User: The target is an mRNA interferase from the Parcubacteria group, possibly just one domain of it, and the binder is a 71-residue minibinder.

Target sequence: MANISQKEIYLANLDPVEGSEQGGKRPVVVVSGETTNGVFPIILVCPLTKVIKRIEHCPIVRKNKENKLSADSQALTFQIRAISKERLVRKIGSISEQDLRAVHQGILDMLRY

Starting binder: MLNKEFIKDVIEFIKKLSKFMKEGKISLEEALMAGFGFFNEQLEIYFGSEEYDENRIKFLRKLIKEIFGID

Folding the sequences together gives this model.
């Protein structure tokens, strides 16, 4: 569990209040790299949802052998979170570099700096 | 409704990101993503809400522009 890498998908607890039942455990993709992770004791994750909607800048990640998703999923870029590594429960799989680039671009487009 | 402590925590973190970026420790893109992720985590801590709110995102954009000095 200590070796967490960019593009990896984890089941994670996104509720910052311990003991809350709201939100539950959700699949997330790690979008931060070693540079950010080395500067801060946190990681950046984006939740994935199987409920696909027309939401700008939230790319669809198609299930495949490497990501091991149970269904095509949408990365909710507007819900990017800075969380502690201890909130990750278990690894599910990994997204492709192409999907990572789409997720990164979606996050940045939400800010439109 | 924005809480003074929430605003203080967000501004302090974004200033740290700006400092690390100027020191070359992180890129602009990394700083923006980290600021966004911290902002959202602070929203959850202070308000317990997962709702998307365009006004909160507009506020975050304004802080980023002012602190990073970008358009």
């Amino acid at each position: 569990m200590a070796n967490i890498s960019q593009k990896e998908i984890y089941l994670a607890n996104l509720d910052p209040v311990e003991g809350s039942e709201q939100g539950g455990k959700r699949p997330v993709v790690v979008v931060s790299g070693e540079t950010t992770n080395g500067v801060f004791p946190i990681i950046l994750v984006c939740p994935l949802t199987k409920v696909i909607k027309r939401i700008e800048h939230c790319p669809i990640v198609r299930k495949n052998k490497e990501n091991k998703l149970s269904a095509d999923s949408q990365a909710l870029t507007f819900q990017i979170r800075a969380i502690s590594k201890e909130r990750l429960v278990r690894k599910i799989g990994s997204i492709s570099e192409q999907d990572l680039r789409a997720v990164h671009q979606g996050i940045l487009d939400m800010l439109r700096y | 409704m924005l809480n003074k402590e929430f605003i203080k925590d967000v501004i302090e973190f974004i200033k740290k990101l700006s400092k690390f970026m100027k020191e070359g420790k992180i890129s602009l893109e990394e700083a923006l993503m980290a600021g966004f992720g911290f902002f959202n985590e602070q929203l959850e801590i202070y308000f317990g809400s997962e709702e998307y709110d365009e006004n909160r995102i507009k506020f975050l954009r304004k802080l980023i522009k002012e602190i990073f000095g970008i358009d």

What is the site like?

Model: It combines hydrophobic target residues, including Phe40, Phe78, Ile80 and Leu111, with charged ones such as Arg87. The binder meets it mainly through its second helix. All structures and outcomes here are computed predictions, untested by experiment. Each step mutates the parent, meaning the best binder so far.

User: Is binding lost with glutamate 50 to isoleucine?

Model: No, a large gain is predicted, and this becomes the parent. The binder's loop gives up a salt bridge to target Arg26 and rests Ile50 against target Arg81. Arginine's long hydrocarbon stem can support a nonpolar neighbour, which may be worth more than an exposed ion pair.

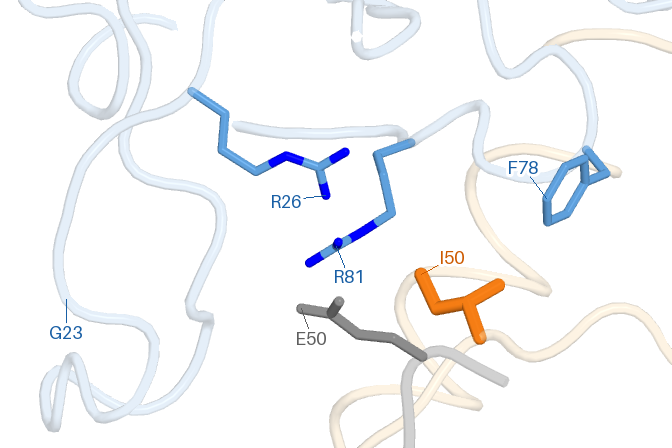
Glutamate 50 to isoleucine near target Arg26 and Arg81, with the old side chain gray, the new one orange and target residues blue. The close-ups each come from a single predicted structure, whose polar contacts are dashed; the text counts only contacts that most of the models share.

User: Does glutamate 29 to asparagine, with methionine 33 to glutamine, give the target a stronger partner?

Model: No, a far weaker one is predicted, and the model cannot place it reliably. In the parent's second helix, Glu29 touches target Leu108, and Met33 lies against target His104 and Ile107. Polar amides may suit this greasy patch poorly, though either mutation could be responsible.

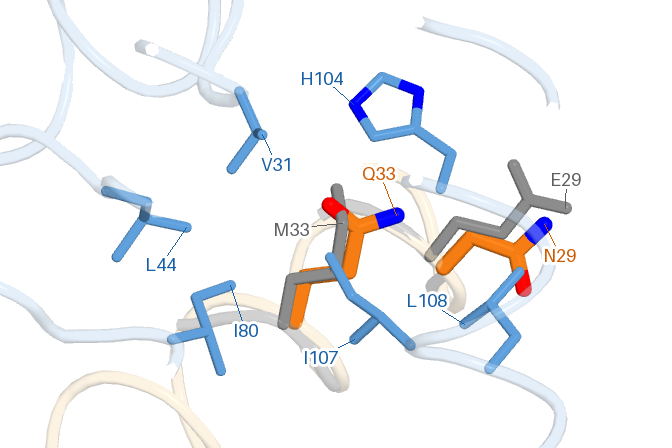
Glutamate 29 to asparagine and methionine 33 to glutamine, near target His104, Ile107 and Leu108.

User: Is leucine 32 to phenylalanine, with isoleucine 57 to valine, a favourable change?

Model: No, it is predicted to be very unfavourable. Binder position 32 keeps target Leu111 but trades Leu108 for Ile107 and Met110, while position 57 only grazes Met110 either way. Binder Phe36 and Leu60 both lose target Leu111, so the new ring may be crowding its neighbours.

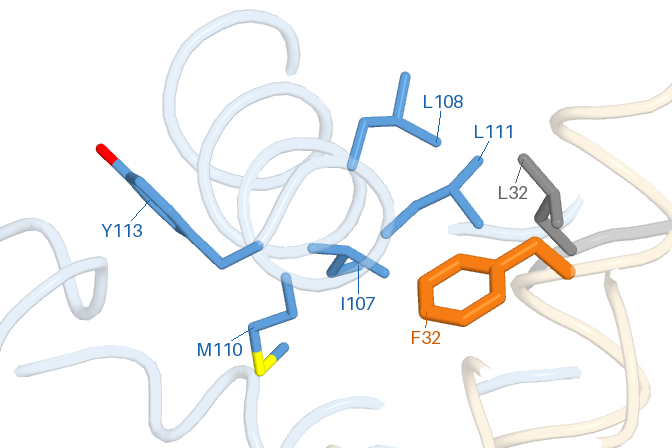
Leucine 32 to phenylalanine, near target Ile107, Leu108, Met110 and Leu111.

User: Is binding enhanced by lysine 22 to glutamate?

Model: No, predicted binding is diminished. Neither side chain at this first-helix position makes lasting contact with the target, so the contacts do not explain the loss.

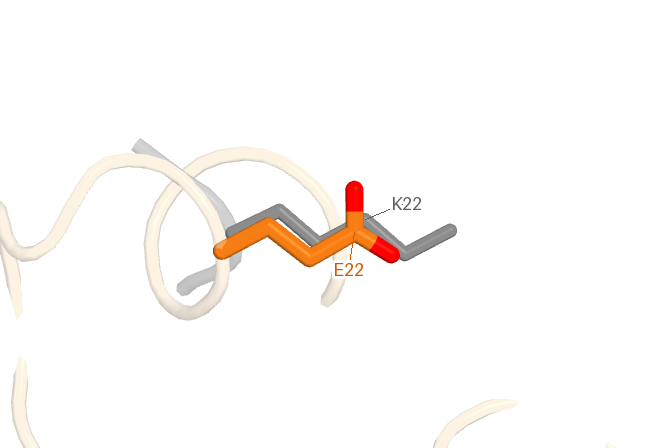
Lysine 22 to glutamate, with no target residue close enough to draw.

User: Is binding lost with glutamate 44 to valine?

Model: No, it improves in the model, and the mutation is kept. Both residues lie against target Pro16 and Arg81 from the second helix, but glutamate also puts a negative charge near target Asp15. Valine probably helps by preserving the packing without that repulsion.

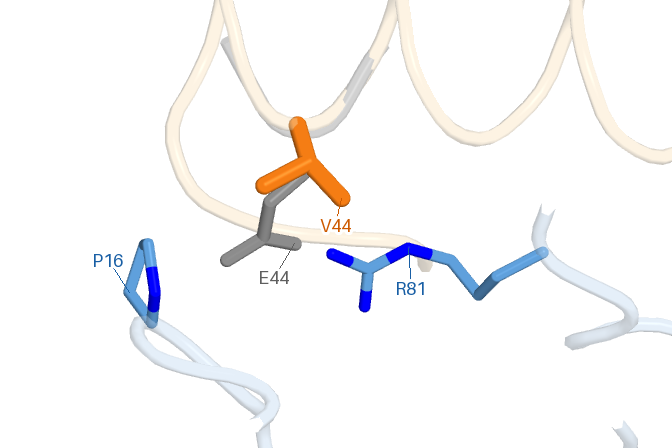
Glutamate 44 to valine, near target Pro16 and Arg81.

User: Does glutamate 30 to asparagine, with asparagine 40 to isoleucine, make a stronger partner?

Model: No, the prediction is a much weaker one, with no dependable bound structure. The parent's Glu30 touches target Thr35, and its Asn40 hydrogen-bonds to the backbone of target Phe78 and Ile80. Isoleucine's side chain cannot make those bonds, a plausible cause, although this step does not isolate it.

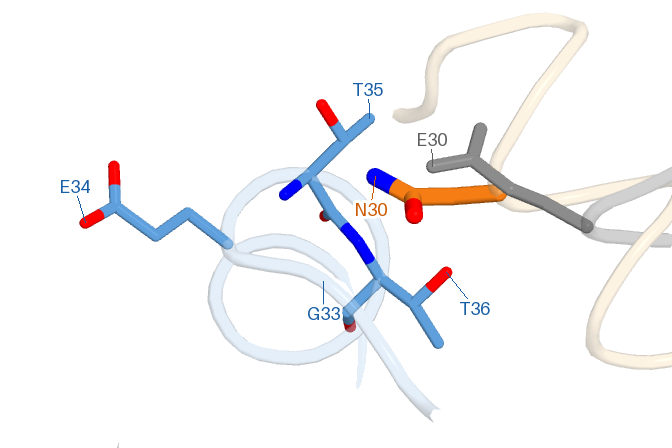
Glutamate 30 to asparagine, laid onto the parent's pose, near target Thr35 and Thr36.

User: Is alanine 34 to leucine favourable?

Model: It is predicted to be neutral, so the parent stays. Alanine, in the second helix, just brushes target Leu44, whereas leucine reaches target Thr36, Phe40 and Leu44. There is evidently room, but filling it brings no clear benefit.

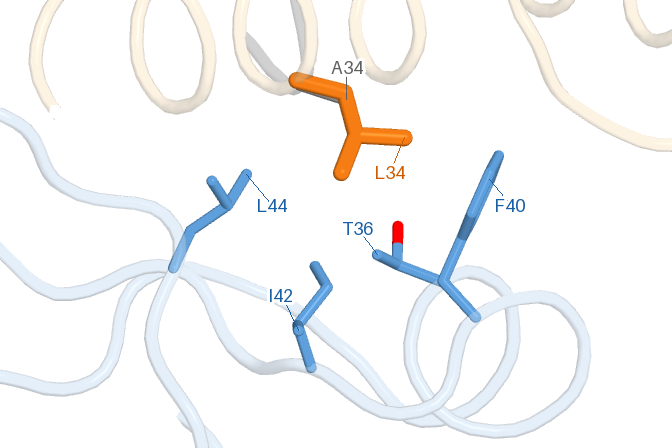
Alanine 34 to leucine, near target Thr36, Phe40 and Leu44.

User: Is binding enhanced by glycine 37 to alanine with glutamate 41 to aspartate?

Model: No, the model has it diminished. Binder Gly37 makes a backbone-to-backbone hydrogen bond with target Ala82, which gives way to alanine packing against target Ile80, Arg81 and Ala82. Binder Glu41 forms salt bridges with target Arg81 and Arg87, but the shorter aspartate reaches only Arg81. Either loss could matter.

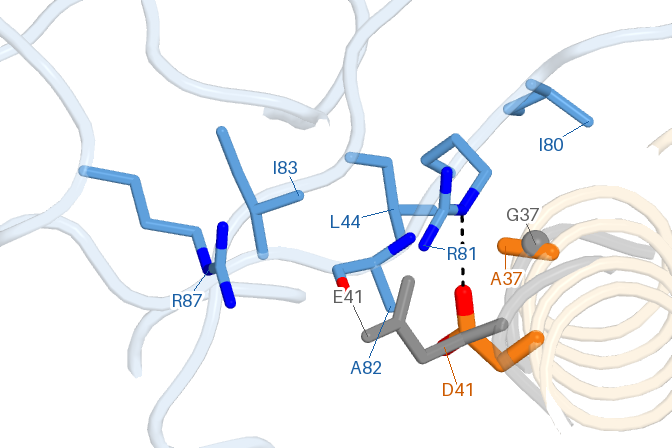
Glycine 37 to alanine and glutamate 41 to aspartate, near target Arg81, Ala82 and Arg87.

User: Is binding lost with glutamate 29 to lysine and isoleucine 57 to leucine?

Model: No, a gain is predicted, and both enter the parent. Lys29 keeps the contact with target Leu108 and adds a hydrogen bond to target His104, while position 57, in the third helix, lets go of target Met110. Lysine's long stem and polar tip seem suited to this spot, but the credit belongs to the pair.

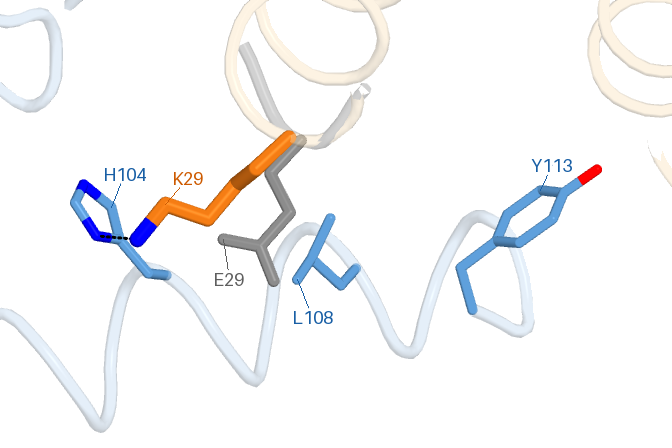
Glutamate 29 to lysine, near target His104, Leu108 and Tyr113.

User: Does alanine 34 to leucine, with glycine 37 to alanine, make a stronger partner?

Model: No, an equivalent one is predicted, and neither is kept. Leu34 settles against target Leu44, and Ala37 again replaces the bond to target Ala82 with packing, while the binder's first helix loses contacts with target Phe40. Alanine being tolerated here suggests that Asp41 caused the earlier decline, though the background differs.

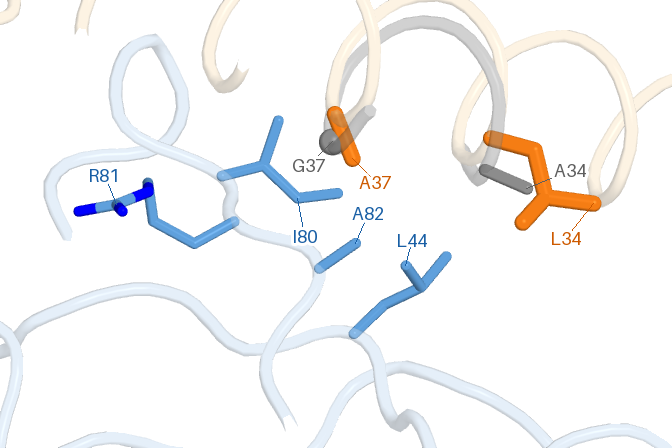
Alanine 34 to leucine and glycine 37 to alanine, near target Leu44, Ile80, Arg81 and Ala82.

User: Is glutamate 30 to threonine, with leucine 32 to phenylalanine, favourable?

Model: No, it is strongly unfavourable in the model. Thr30 leaves target Thr35 and only skims Thr36, while Phe32 gains target Ile107 but loses Tyr113. Both variants carrying Phe32 fare badly, which hints that leucine fits better, although phenylalanine is not tried alone in either.

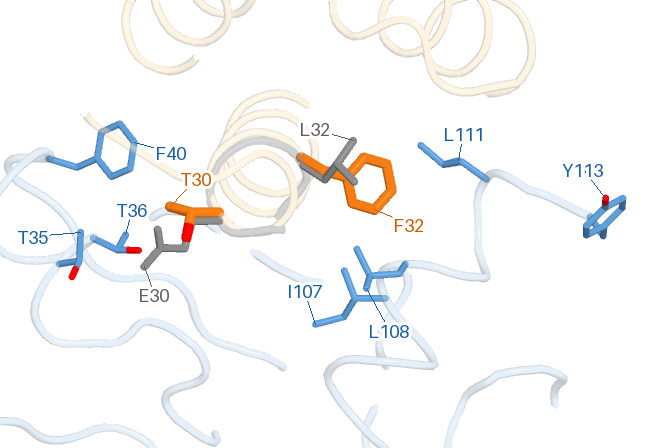
Glutamate 30 to threonine and leucine 32 to phenylalanine, near target Thr35, Thr36, Ile107 and Tyr113.

User: Is binding enhanced by glycine 48 to alanine?

Model: No, predicted binding is greatly diminished, and the placement becomes uncertain. Binder Gly48 scarcely meets target Pro16, so lost contact is an unlikely explanation. Its loop may need a backbone shape, or a tight clearance, that only glycine allows.

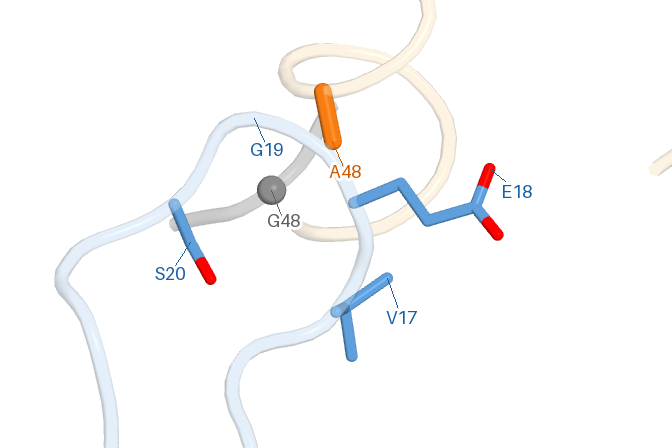
Glycine 48 to alanine, near target Val17, Glu18, Gly19 and Ser20.

User: Is binding lost with glycine 37 to glutamate and valine 44 to tyrosine?

Model: Yes, it is predicted to decline sharply, and no convincing complex emerges. The parent's Gly37 sits against the backbone of target Ala82, and Val44 against target Arg81. Both replacements are much bulkier, and glutamate could bury a charge, so either might keep the helix from seating.

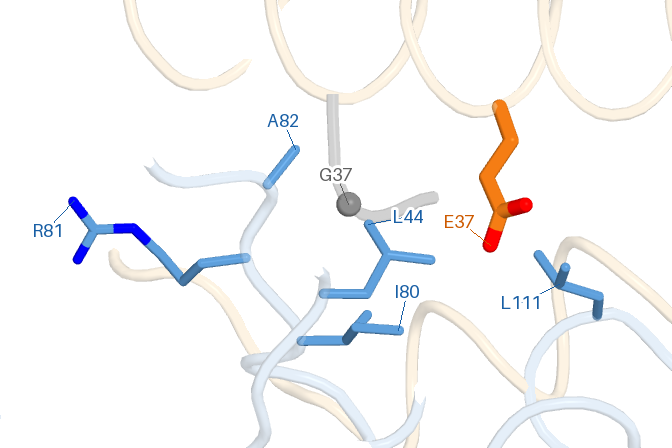
Glycine 37 to glutamate, laid onto the parent's pose, near target Ile80, Arg81 and Ala82.

User: Does glycine 37 to serine, with isoleucine 70 to phenylalanine, make a stronger partner?

Model: No, a weaker one is expected. Like alanine, serine presses on target Ile80, Arg81 and Ala82 in place of the backbone bond. At the binder's tail, Ile70 touches target Tyr113, but phenylalanine does not, and binder Leu32 loses that tyrosine too. A poorly accommodated hydroxyl or the looser hold on Tyr113 could be to blame.

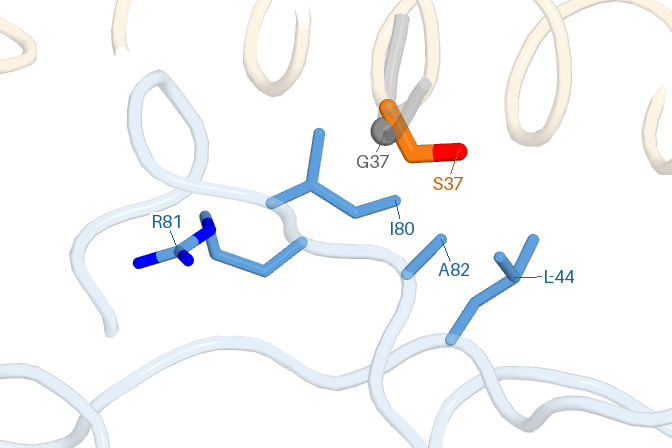
Glycine 37 to serine, near target Ile80, Arg81 and Ala82.

User: Is alanine 34 to leucine alone favourable on the current parent?

Model: The prediction is again neutral, and it is not kept. Leucine reaches target Thr36, Phe40 and Leu44, while binder Lys16 loses Phe40. More contact need not mean a better interface.

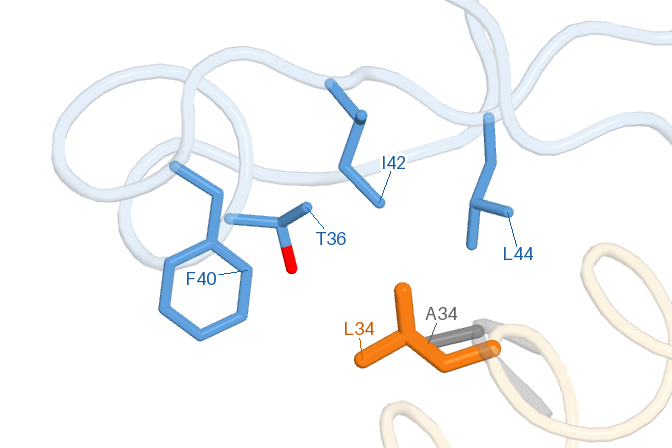
Alanine 34 to leucine, near target Thr36, Phe40, Ile42 and Leu44.

User: Is binding enhanced by isoleucine 50 to arginine?

Model: No, it is greatly diminished in the model. The binder's backbone hydrogen bond to target Gln79 survives, but isoleucine's packing against target Gln79 and Arg81 goes, and a positive charge arrives beside Arg81. With glutamate also inferior here, a nonpolar side chain appears to suit this spot best.

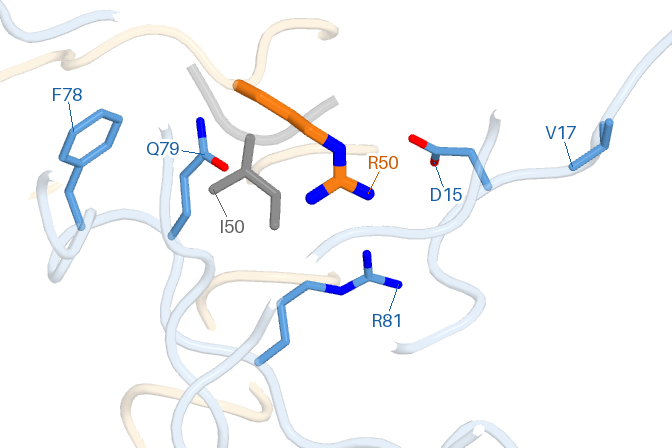
Isoleucine 50 to arginine, near target Gln79 and Arg81.

User: Is binding lost with phenylalanine 20 to tyrosine and phenylalanine 47 to glycine?

Model: No, predicted binding improves, and both join the parent. Tyr20, in the first helix, keeps the ring's contacts with target Val39 and Phe40. Loop position 47 has no persistent target contact before or after, and binder Ile50 loses its backbone bond to target Gln79. The contacts do not account for the gain, and neither mutation can be singled out.

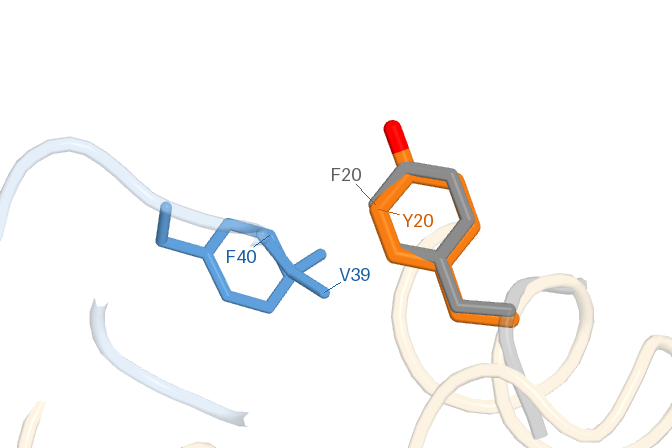
Phenylalanine 20 to tyrosine, near target Val39 and Phe40.

User: Does phenylalanine 36 to isoleucine make a stronger partner?

Model: No, a far weaker one is predicted. From the middle of the second helix, Phe36 spans target Phe78, Ile80, Ile107, Met110 and Leu111. Isoleucine misses Phe78 and Ile107, and the binder's third helix loses contacts with target Leu111 and Arg112. The pocket seems to need the ring's size and reach.

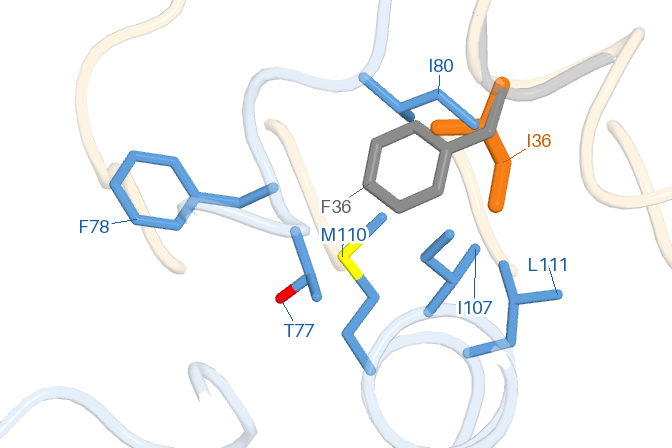
Phenylalanine 36 to isoleucine, near target Phe78, Ile80, Ile107, Met110 and Leu111.

User: Is arginine 61 to methionine favourable?

Model: No, it is predicted to be unfavourable. From the third helix, Arg61 hydrogen-bonds to the backbone of target Met110 and lies against target Leu111 and Arg112. Methionine touches target Leu111 and Tyr113 and removes the like-charge pairing with Arg112, but it cannot supply that bond. Binder Ile64 and Ile70 also lose contacts, so arginine's anchoring probably outweighs its repulsion.

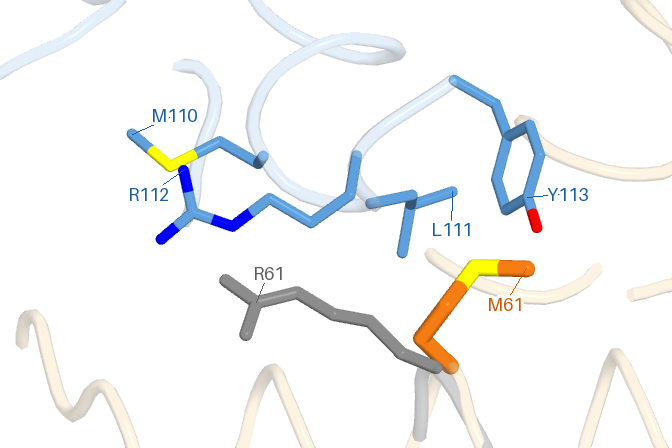
Arginine 61 to methionine, near target Met110, Leu111, Arg112 and Tyr113.

User: Which design comes out best overall?

Model: The current parent, which has a confidently modelled interface and is predicted to bind far better than the start. It carries Tyr20, Lys29, Val44, Gly47, Ile50 and Leu57.

Final binder: MLNKEFIKDVIEFIKKLSKYMKEGKISLKEALMAGFGFFNEQLVIYGGSIEYDENRLKFLRKLIKEIFGID

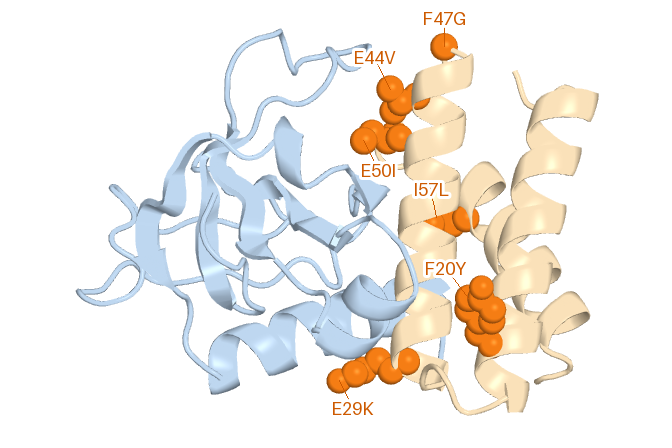
The whole final complex, with the target pale blue, the binder pale orange and side chains that differ from the start as orange spheres.

User: What does this target want from a binder?

Model: The predictions favour a hydrophobic centre, with the ring of binder Phe36 between target Phe78 and Ile107, flanked by Leu32 and Met33. Beside target Arg81, they favour nonpolar residues at binder positions 44 and 50. They also favour keeping Gly48 in the loop and Arg61 bonded to the target's backbone.

Evidence from paired mutations is less certain, but points to glycine or alanine at binder position 37, Asn40 for backbone hydrogen bonds, Glu41 to reach target Arg81 and Arg87, and Lys29 beside target His104. Binder position 20 stays aromatic against target Val39 and Phe40, while position 34 accepts alanine or leucine.

The predictions argue against a charge at binder position 50, glutamate at 22 or 44, and shrinking Phe36. More tentatively, they warn against polar replacements for Met33 and extra bulk at 32 or 37.